Substitutions in a nanobody against the RelE toxin of Atribacter laminatus

The target is the addiction module toxin RelE: MCYIIGEPLMKIVFFPSEIRPNSRKYVEDKLSNISKKYPKFISLFEEIIHNLGKDYGREQFKIYQKIETITNLGDGLWELRCPKQSKSAVLRVYFAFSNLENNKIVLLDCEVKTDRKAKTRNAKKRLIEYRRWEEEEI

The starting nanobody (VHH) is: EVQLQASGGGLVQPGGSLRLSCAASGITVSSFAMSWYRQAPGKQREVVATIFSGGNTNYQDSVEGRFTISRDMAKNTVYLQMNSLKPEDTAVYFCNAARLWDRSLNYWGQGTQVTVSS

This is the structural model for those sequences.
């Protein structure tokens, strides 16, 4: 597992663009649609990613973990919540760190839900495919 | 065609103030993360302040408390109010409009020079 290491810029890629560059932009399209209905959630997401990309992102990552904005779901899968907790809707972004580059994350899936159960099946399946692709690139 | 027109730079003494303006056309400023970047000679371009699509703001540590980013929706313009200016703030300042999930939507204005000198 790679950690964010206080790099000035963090590279973000969207599944499956590196594996299939001409595929539909499903994750990007979901984020775009969410931004229209939930602009404040998307703004928080943008700000969190921006902070993680600053020179001190390692410290900020620890803070986000402590307050449960970012959660380790195990097996290399991570969740970002905007807002971190709500009785109404919550944006959840599922991501993983690149095994090939220290300052890179791949966004695997996202959803806005009102209940507390995360639907991680797509993200887990996509992570398995992404890890296989990374092994072939070595 | 998207254009970001940055203005308001100049020469100012330490402790002085300037206000930068970034007038946007071809986009709506509230649909983007709008940022001010600066680049001093021989240094990498760095983000100074950002106003995100929902209105929340973020600042580089060295300018927090001194600089304020804001926007005027009616004029489709983003501002950077710079107070208590220091020689270290000397740089070319650039306006940026970006959308995190669509890297093709990333626009830059031309720079405006800010010089803080006795």
């Amino acid at each position: 597992m790679c950690y964010i290491i206080g790099e000035p810029l963090m590279k973000i890629v969207f599944f499956p663009s590196e594996i299939r560059p001409n595929s539909r932009k499903y994750v990007e399209d979901k984020l775009s649609n969410i931004s229209k209905k939930y602009p404040k959630f998307i703004s928080l997401f943008e700000e969190i990613i921006h902070n993680l990309g600053k020179d001190y992102g390692r410290e900020q990552f620890k803070i986000y973990q402590k307050i449960e904005t970012i959660t380790n779901l195990g097996d290399g899968l991570w969740e970002l919540r905007c807002p971190k907790q709500s009785k109404s809707a919550v944006l959840r972004v599922y991501f993983a760190f690149s095994n090939l580059e220290n300052n890179k994350i791949v966004l695997l899936d996202c959803e806005v839900k009102t209940d507390r159960k995360a639907k991680t099946r797509n993200a887990k399946k996509r992570l398995i495919e992404y890890r296989r692709w990374e092994e072939e690139e070595i | 065609e998207v254009q970001l027109q940055a203005s308001g730079g100049g020469l100012v003494q330490p402790g002085g103030s300037l206000r930068l303006s970034c007038a946007a056309s071809g986009i709506t400023v509230s649909s983007f993360a709008m940022s001010w970047y600066r680049q001093a000679p021989g240094k990498q371009r760095e983000v100074v302040a950002t106003i995100f699509s929902g209105g929340n703001t973020n600042y580089q540590d060295s300018v927090e408390g001194r600089f304020t980013i804001s926007r005027d929706m009616a004029k489709n313009t983003v501002y950077l109010q710079m107070n208590s200016l220091k020689p270290e703030d000397t740089a070319v300042y650039f306006c940026n409009a970006a959308r995190l999930w669509d890297r093709s939507l990333n626009y830059w204005g031309q720079g405006t020079q800010v010089t803080v000198s006795s």

Numbering runs sequentially along each chain, without an antibody scheme. The site is mostly helical. The nanobody's CDR2 meets a polar stretch of the target around Ser43, Glu46, Glu47 and His50, while CDR3 covers a more hydrophobic patch including Leu31, Ile42, Phe45 and Ile49. The structures and binding effects here, however plausible, are predictions and not measurements. Each mutant is built on and compared with the template, meaning the best design so far.

Mutant 1 combines Phe52→Leu and Tyr59→Arg in CDR2. Phe52 rests against target Glu46, Glu47 and His50, and the Tyr59 backbone hydrogen-bonds to target Lys54. If these substitutions are made, binding is likely to be far poorer. No reliable complex emerges. Losing the Phe52 ring may matter, but this pair cannot separate the two effects.

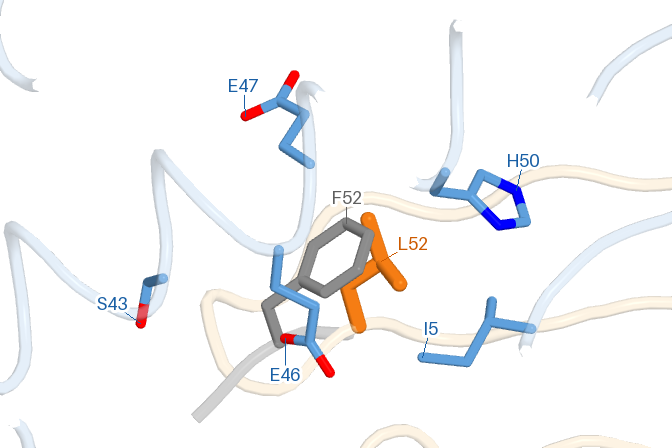
Phe52→Leu, with the old side chain in gray, the new one in orange, and target residues including Glu46, Glu47 and His50 in blue. Here and below, any dashes link polar atoms that lie close in one sampled model; a bond that most other predictions lack is treated as absent in the text.

Mutant 2 carries Gly55→Ser in CDR2 and Leu100→Trp in CDR3. Gly55 only grazes target Ser43, whereas Leu100 sits among target Ile12, Phe45, Glu46 and Ile49. The predicted outcome is a loss of binding. Ser55 remains marginal. Trp100 reaches target Phe14, Leu31 and Leu107 and hydrogen-bonds to Glu46, but leaves Ile49, and binder Trp101 loses target Glu28. The bulky indole may disturb the loop's fit.

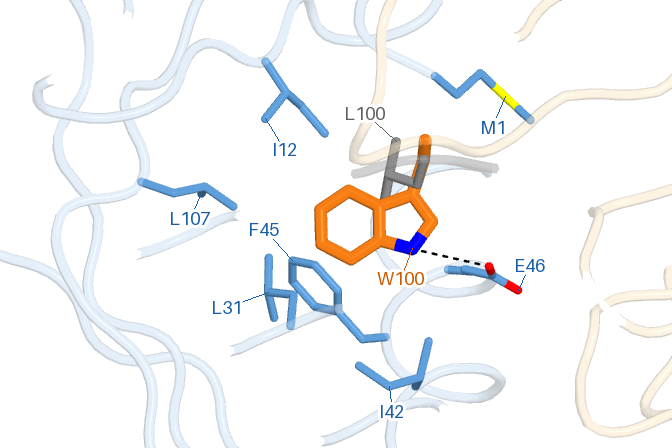
Leu100→Trp with target Ile12, Leu31, Phe45, Glu46 and Leu107.

Mutant 3 pairs Asn58→Asp in CDR2 with Leu100→Met in that same patch. Asn58 touches target His50 and hydrogen-bonds to Asn51 and Lys54. The modelled complex binds about as tightly as the template, which is kept. In a shifted pose, Asp58 hydrogen-bonds to target His50 and forms a salt bridge with Lys54. Met100 retains only target Glu46 and Ile49, and binder Asn56 loses a bond to target Ser43, so gains and losses perhaps cancel.

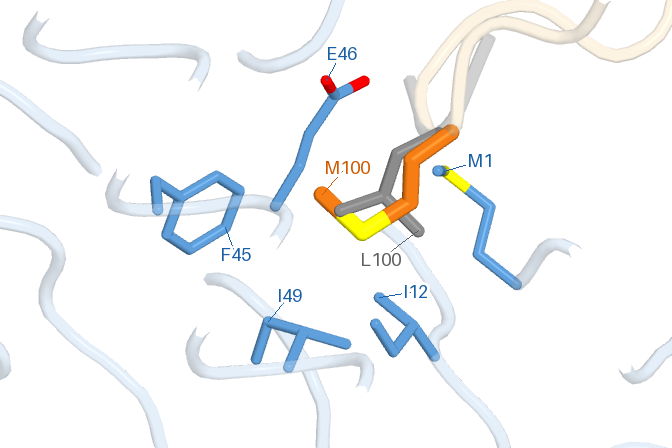
Leu100→Met with target Ile12, Phe45, Glu46 and Ile49.

Mutant 4 has Thr57→Pro and Tyr59→Trp in CDR2. Thr57 just brushes target Glu47, and Tyr59 has its backbone bond to target Lys54. Predicted affinity is higher, and this becomes the template. Both new residues hardly meet the target, so their contacts do not explain the gain, though proline might stiffen the backbone. Elsewhere, framework Tyr37 gains a hydrogen bond to the backbone of target Gly6, and Leu100 leaves target Ile12.

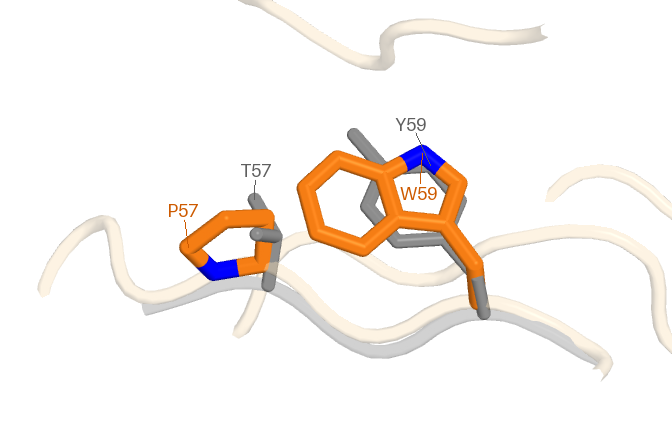
Tyr59→Trp and Thr57→Pro, with no target residue near enough to draw.

Mutant 5 is Phe52→Leu alone. In this template the ring contacts target Ile5 as well as Glu46, Glu47 and His50. With this substitution, binding is likely to be much poorer. Leu52 keeps only target Glu47 and His50, and the pose shifts. Leu100 picks up target Glu46, but binder Val47, Asn56 and Asn58 each lose an interaction. The broad, flat ring probably helps seat the surrounding interface.

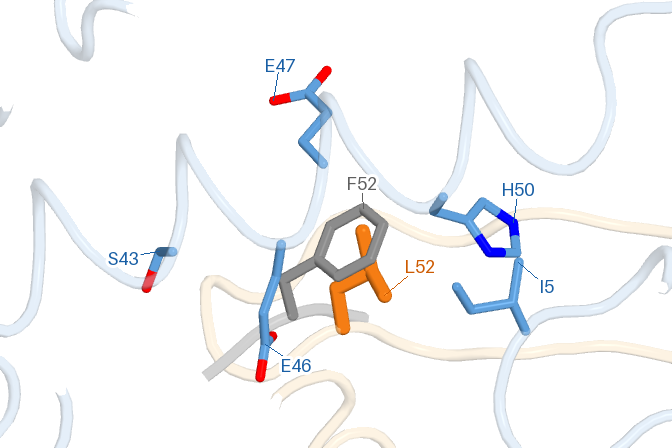
Phe52→Leu with target Ile5, Glu46, Glu47 and His50.

Mutant 6 makes Thr50→Ala and Gly55→Asn in CDR2, where the old residues skim target His50 and Ser43 respectively. The computed outcome is a large loss of binding. Ala50 settles against target His50, while Asn55 finds no lasting partner. Binder Ser53 gains a backbone bond to target Ser43, and binder Asp61 a salt bridge to target Lys54, yet Gly54, Asn56 and Asn58 in CDR2 all lose hydrogen bonds. That disrupted network is a plausible cause.

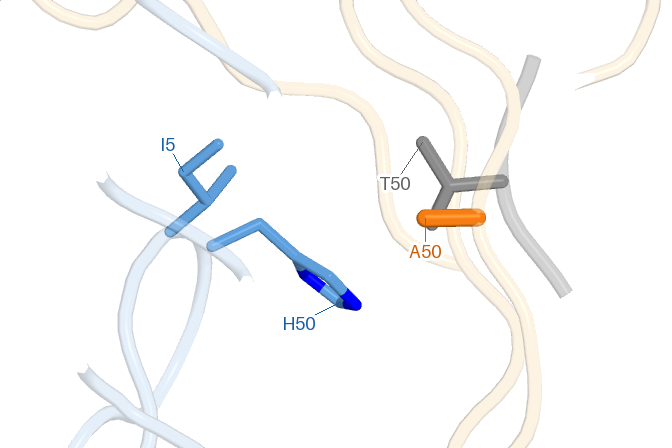
Thr50→Ala with target Ile5 and His50.

Mutant 7 combines Gly55→Ala and Asn56→Leu in CDR2. Gly55 is peripheral, and Asn56 hydrogen-bonds to target Ser43 and Glu47. The mutant is predicted to bind far less tightly than the template and cannot be placed with confidence. Leucine's side chain cannot make those bonds, and alanine may restrict the turn, so either could contribute.

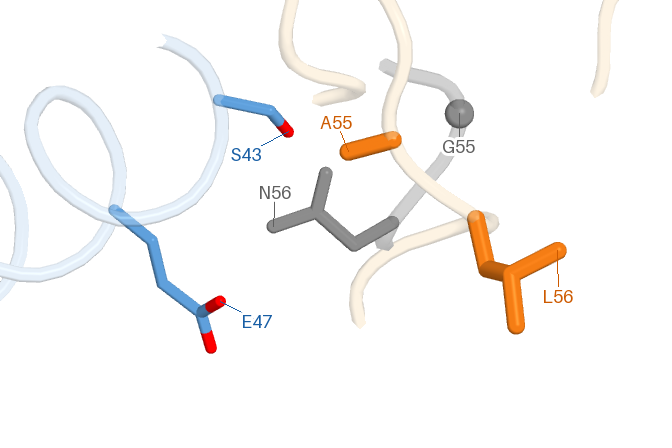
Asn56→Leu and Gly55→Ala with target Ser43 and Glu47.

Mutant 8 joins Phe52→Leu to Ser53→Lys in CDR2. Phe52 lies over target Ile5, Glu46, Glu47 and His50, and Ser53 bonds to that Glu46 through both backbone and hydroxyl. Expected affinity is much lower, with no trustworthy pose. The leucine is damaging by itself, and a positive charge near target Glu46 apparently cannot rescue it.

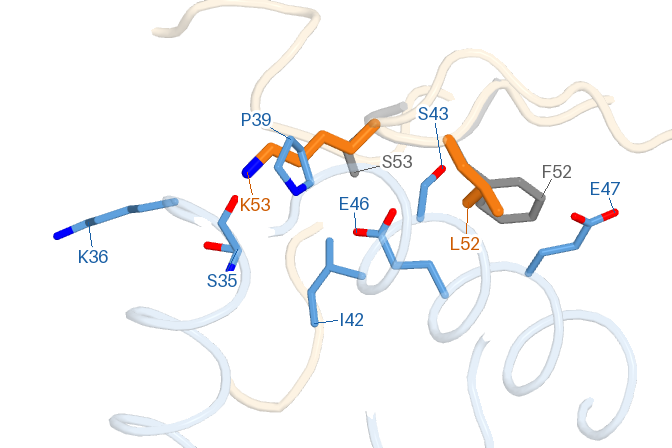
Phe52→Leu and Ser53→Lys laid onto the template's pose, with target residues including Ser43, Glu46 and Glu47.

Mutant 9 carries Gly54→Phe and Asn58→Asp in CDR2. The Gly54 backbone bonds to target Ser43, and Asn58 engages target His50, Asn51 and Lys54. If both are replaced, binding is likely to be poorer. The nanobody sits differently, with Phe54 on target Glu46, Glu47 and His50, and Asp58 bonding to target Tyr3 and touching Ile5. The new ring may compete for the surface Phe52 normally covers.

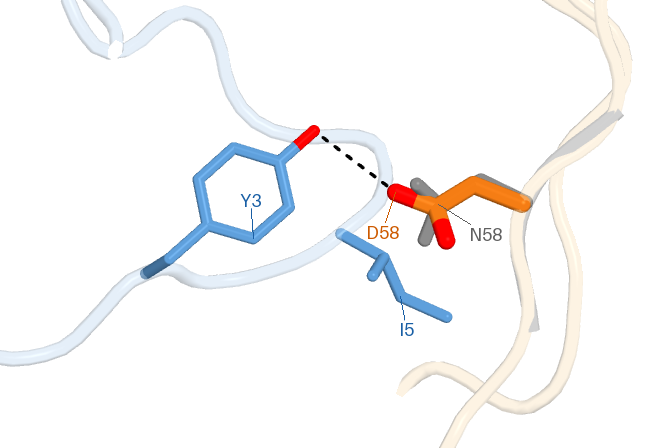
Asn58→Asp with target Tyr3 and Ile5, the old binder laid onto the new pose.

Mutant 10 has Asn56→Lys in CDR2 and Arg99→Ala in CDR3. Asn56 bonds to target Ser43 and Glu47, while Arg99 scarcely reaches target Tyr3. The predicted outcome is a large loss of binding. Lys56 forms a salt bridge with target Glu47, Ala99 has no stable contact, and Leu100 gains target Glu46. The charge pair may be a poor trade for an amide linking neighboring helical turns, though Ala99 could share the blame.

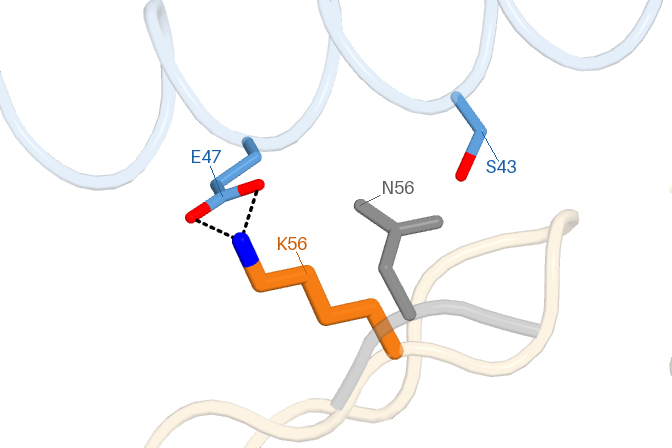
Asn56→Lys with target Ser43 and Glu47.

Mutant 11 makes Phe52→Tyr and Gly54→Tyr, altering the ring over target Glu46, Glu47 and His50 and the glycine bonded to target Ser43. It is modelled to bind far less tightly than the template. There is no dependable structure to inspect, but the added bulk could crowd CDR2 against the helix.

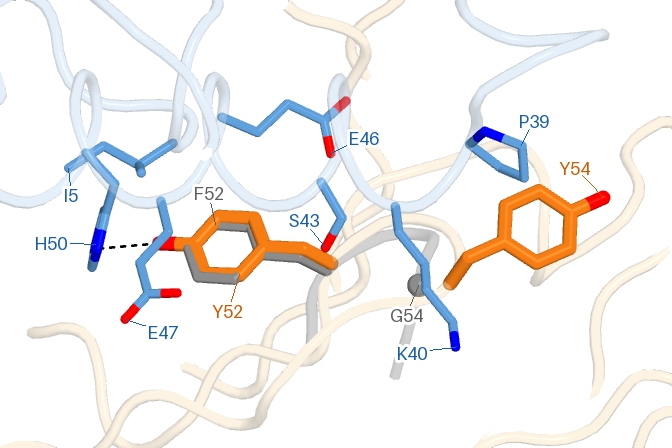
Phe52→Tyr and Gly54→Tyr with target residues including Ser43, Glu46, Glu47 and His50.

Mutant 12 is Arg103→Lys in CDR3. In the template, the arginine lies against target Met1 and Cys2 and bonds to the Met1 backbone. Computed affinity is higher, making this the new template. Lys103 bonds to the backbone of target Ile12 and forms a salt bridge with Glu18, while binder Tyr37 releases target Gly6. The compact ammonium group seems to suit this spot better than a broad guanidinium.

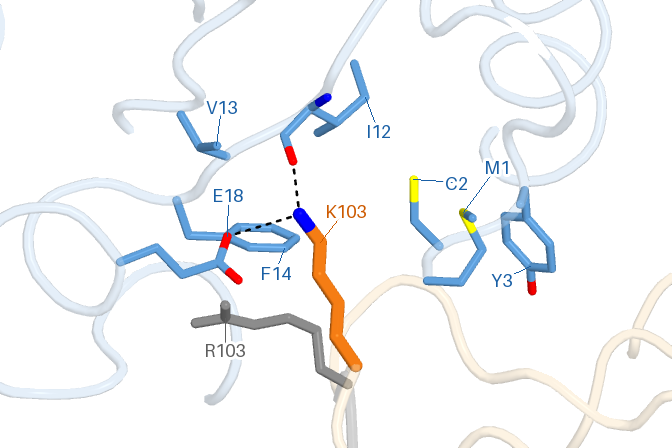
Arg103→Lys with target Met1, Cys2, Ile12 and Glu18.

Mutant 13 pairs Phe52→Ser with Asn58→Gly. Phe52 covers target Glu46, Glu47 and His50, and Asn58 now hydrogen-bonds to target Glu47, Asn51 and Lys54. With these substitutions, binding is likely to be far poorer. No convincing pose is found, presumably because ring packing and amide bonds disappear together.

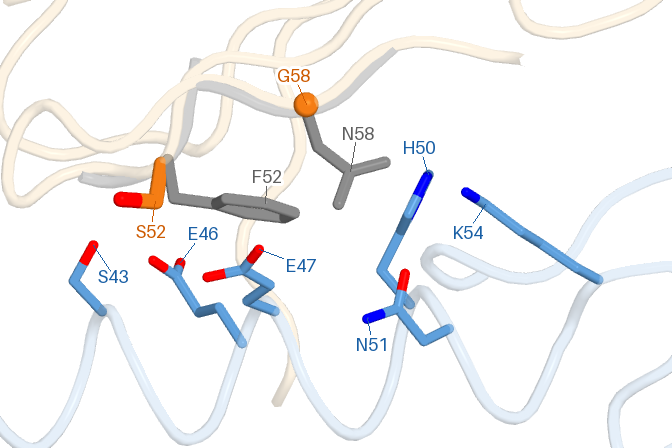
Asn58→Gly and Phe52→Ser laid onto the template's pose, with target Glu46, Glu47, His50, Asn51 and Lys54.

Mutant 14 combines Gly54→Asp with Trp101→Tyr in CDR3. Gly54 bonds to target Ser43, and Trp101 spans target Glu28, Leu31, Ser32, Ser35, Ile42 and Glu46. The expected outcome is a large loss of binding, and the placement is uncertain. Tyrosine may be too small for that surface, and aspartate may be repelled by the target's nearby glutamates.

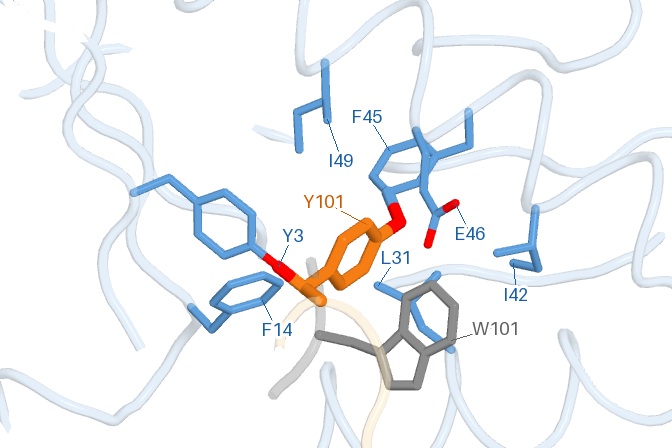
Trp101→Tyr with target Phe14, Leu31, Ile42 and Glu46.

Mutant 15 carries Arg99→Gly and Leu100→Tyr. Arg99 has no persistent partner on the target, while Leu100 nestles against target Phe45 and Ile49. The mutant is predicted to bind much less tightly than the template, without a well-defined complex. Tyrosine may fit the patch badly, or glycine may loosen CDR3.

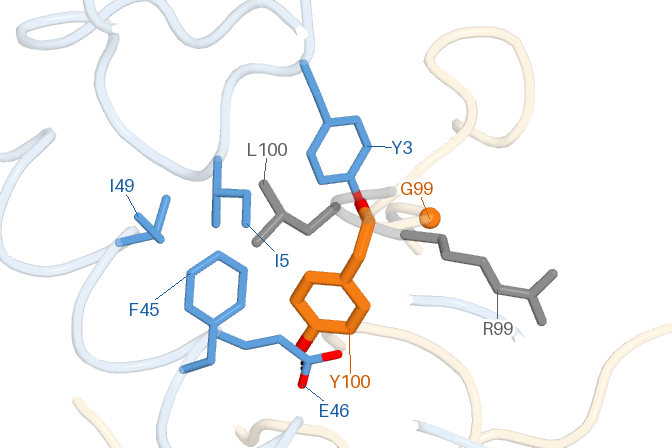
Leu100→Tyr and Arg99→Gly with target Tyr3, Phe45 and Ile49.

Mutant 16 is Ser53→Phe, at the serine whose backbone and hydroxyl both bond to target Glu46. Modelled affinity is far lower. Phe53 keeps the backbone bond and touches target Pro39, and Asn58 regains target His50, but the hydroxyl bond is gone and Trp101 loses target Glu46. A small hydrogen-bond donor probably suits that carboxylate better than a ring.

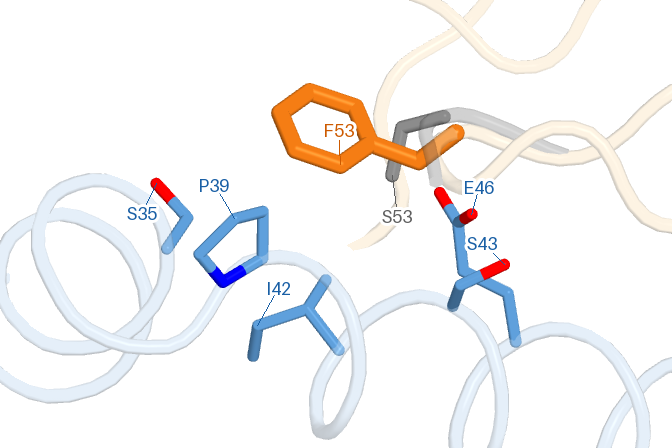
Ser53→Phe with target Pro39, Ser43 and Glu46.

The best design overall is mutant 12, carrying Thr57→Pro, Tyr59→Trp and Arg103→Lys. It is predicted to bind far better than the starting nanobody, with moderate confidence in the modelled interface. Its sequence is: EVQLQASGGGLVQPGGSLRLSCAASGITVSSFAMSWYRQAPGKQREVVATIFSGGNPNWQDSVEGRFTISRDMAKNTVYLQMNSLKPEDTAVYFCNAARLWDKSLNYWGQGTQVTVSS

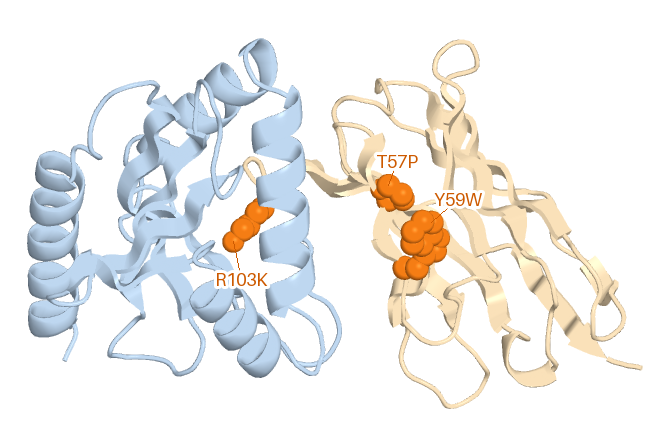
The whole final complex, with the target in pale blue, the binder in pale orange and the side chains that differ from the start as orange spheres.

For this target, the predictions favor a CDR2 with phenylalanine at 52, lying over target Glu46, Glu47 and His50, surrounded by small or neutral hydrogen-bonding residues. Ser53 serves target Glu46, Gly54 and Asn56 serve target Ser43, and Asn58 reaches target Asn51 and Lys54, with both asparagines also bonding to target Glu47. In CDR3 they favor leucine at 100 against target Phe45 and Ile49, tryptophan at 101 across target Leu31 and Ile42, and lysine at 103 beside target Glu18. Binder Pro57 and Trp59 are supported only as a pair.

The clearest things to avoid are leucine at 52 and phenylalanine at 53. Paired substitutions also argue, less directly, against replacing Gly54, Gly55 or Asn56, putting an aromatic at 100, or shrinking Trp101. An added contact or salt bridge is not favored when it comes at the expense of the CDR2 hydrogen bonds to the target helix.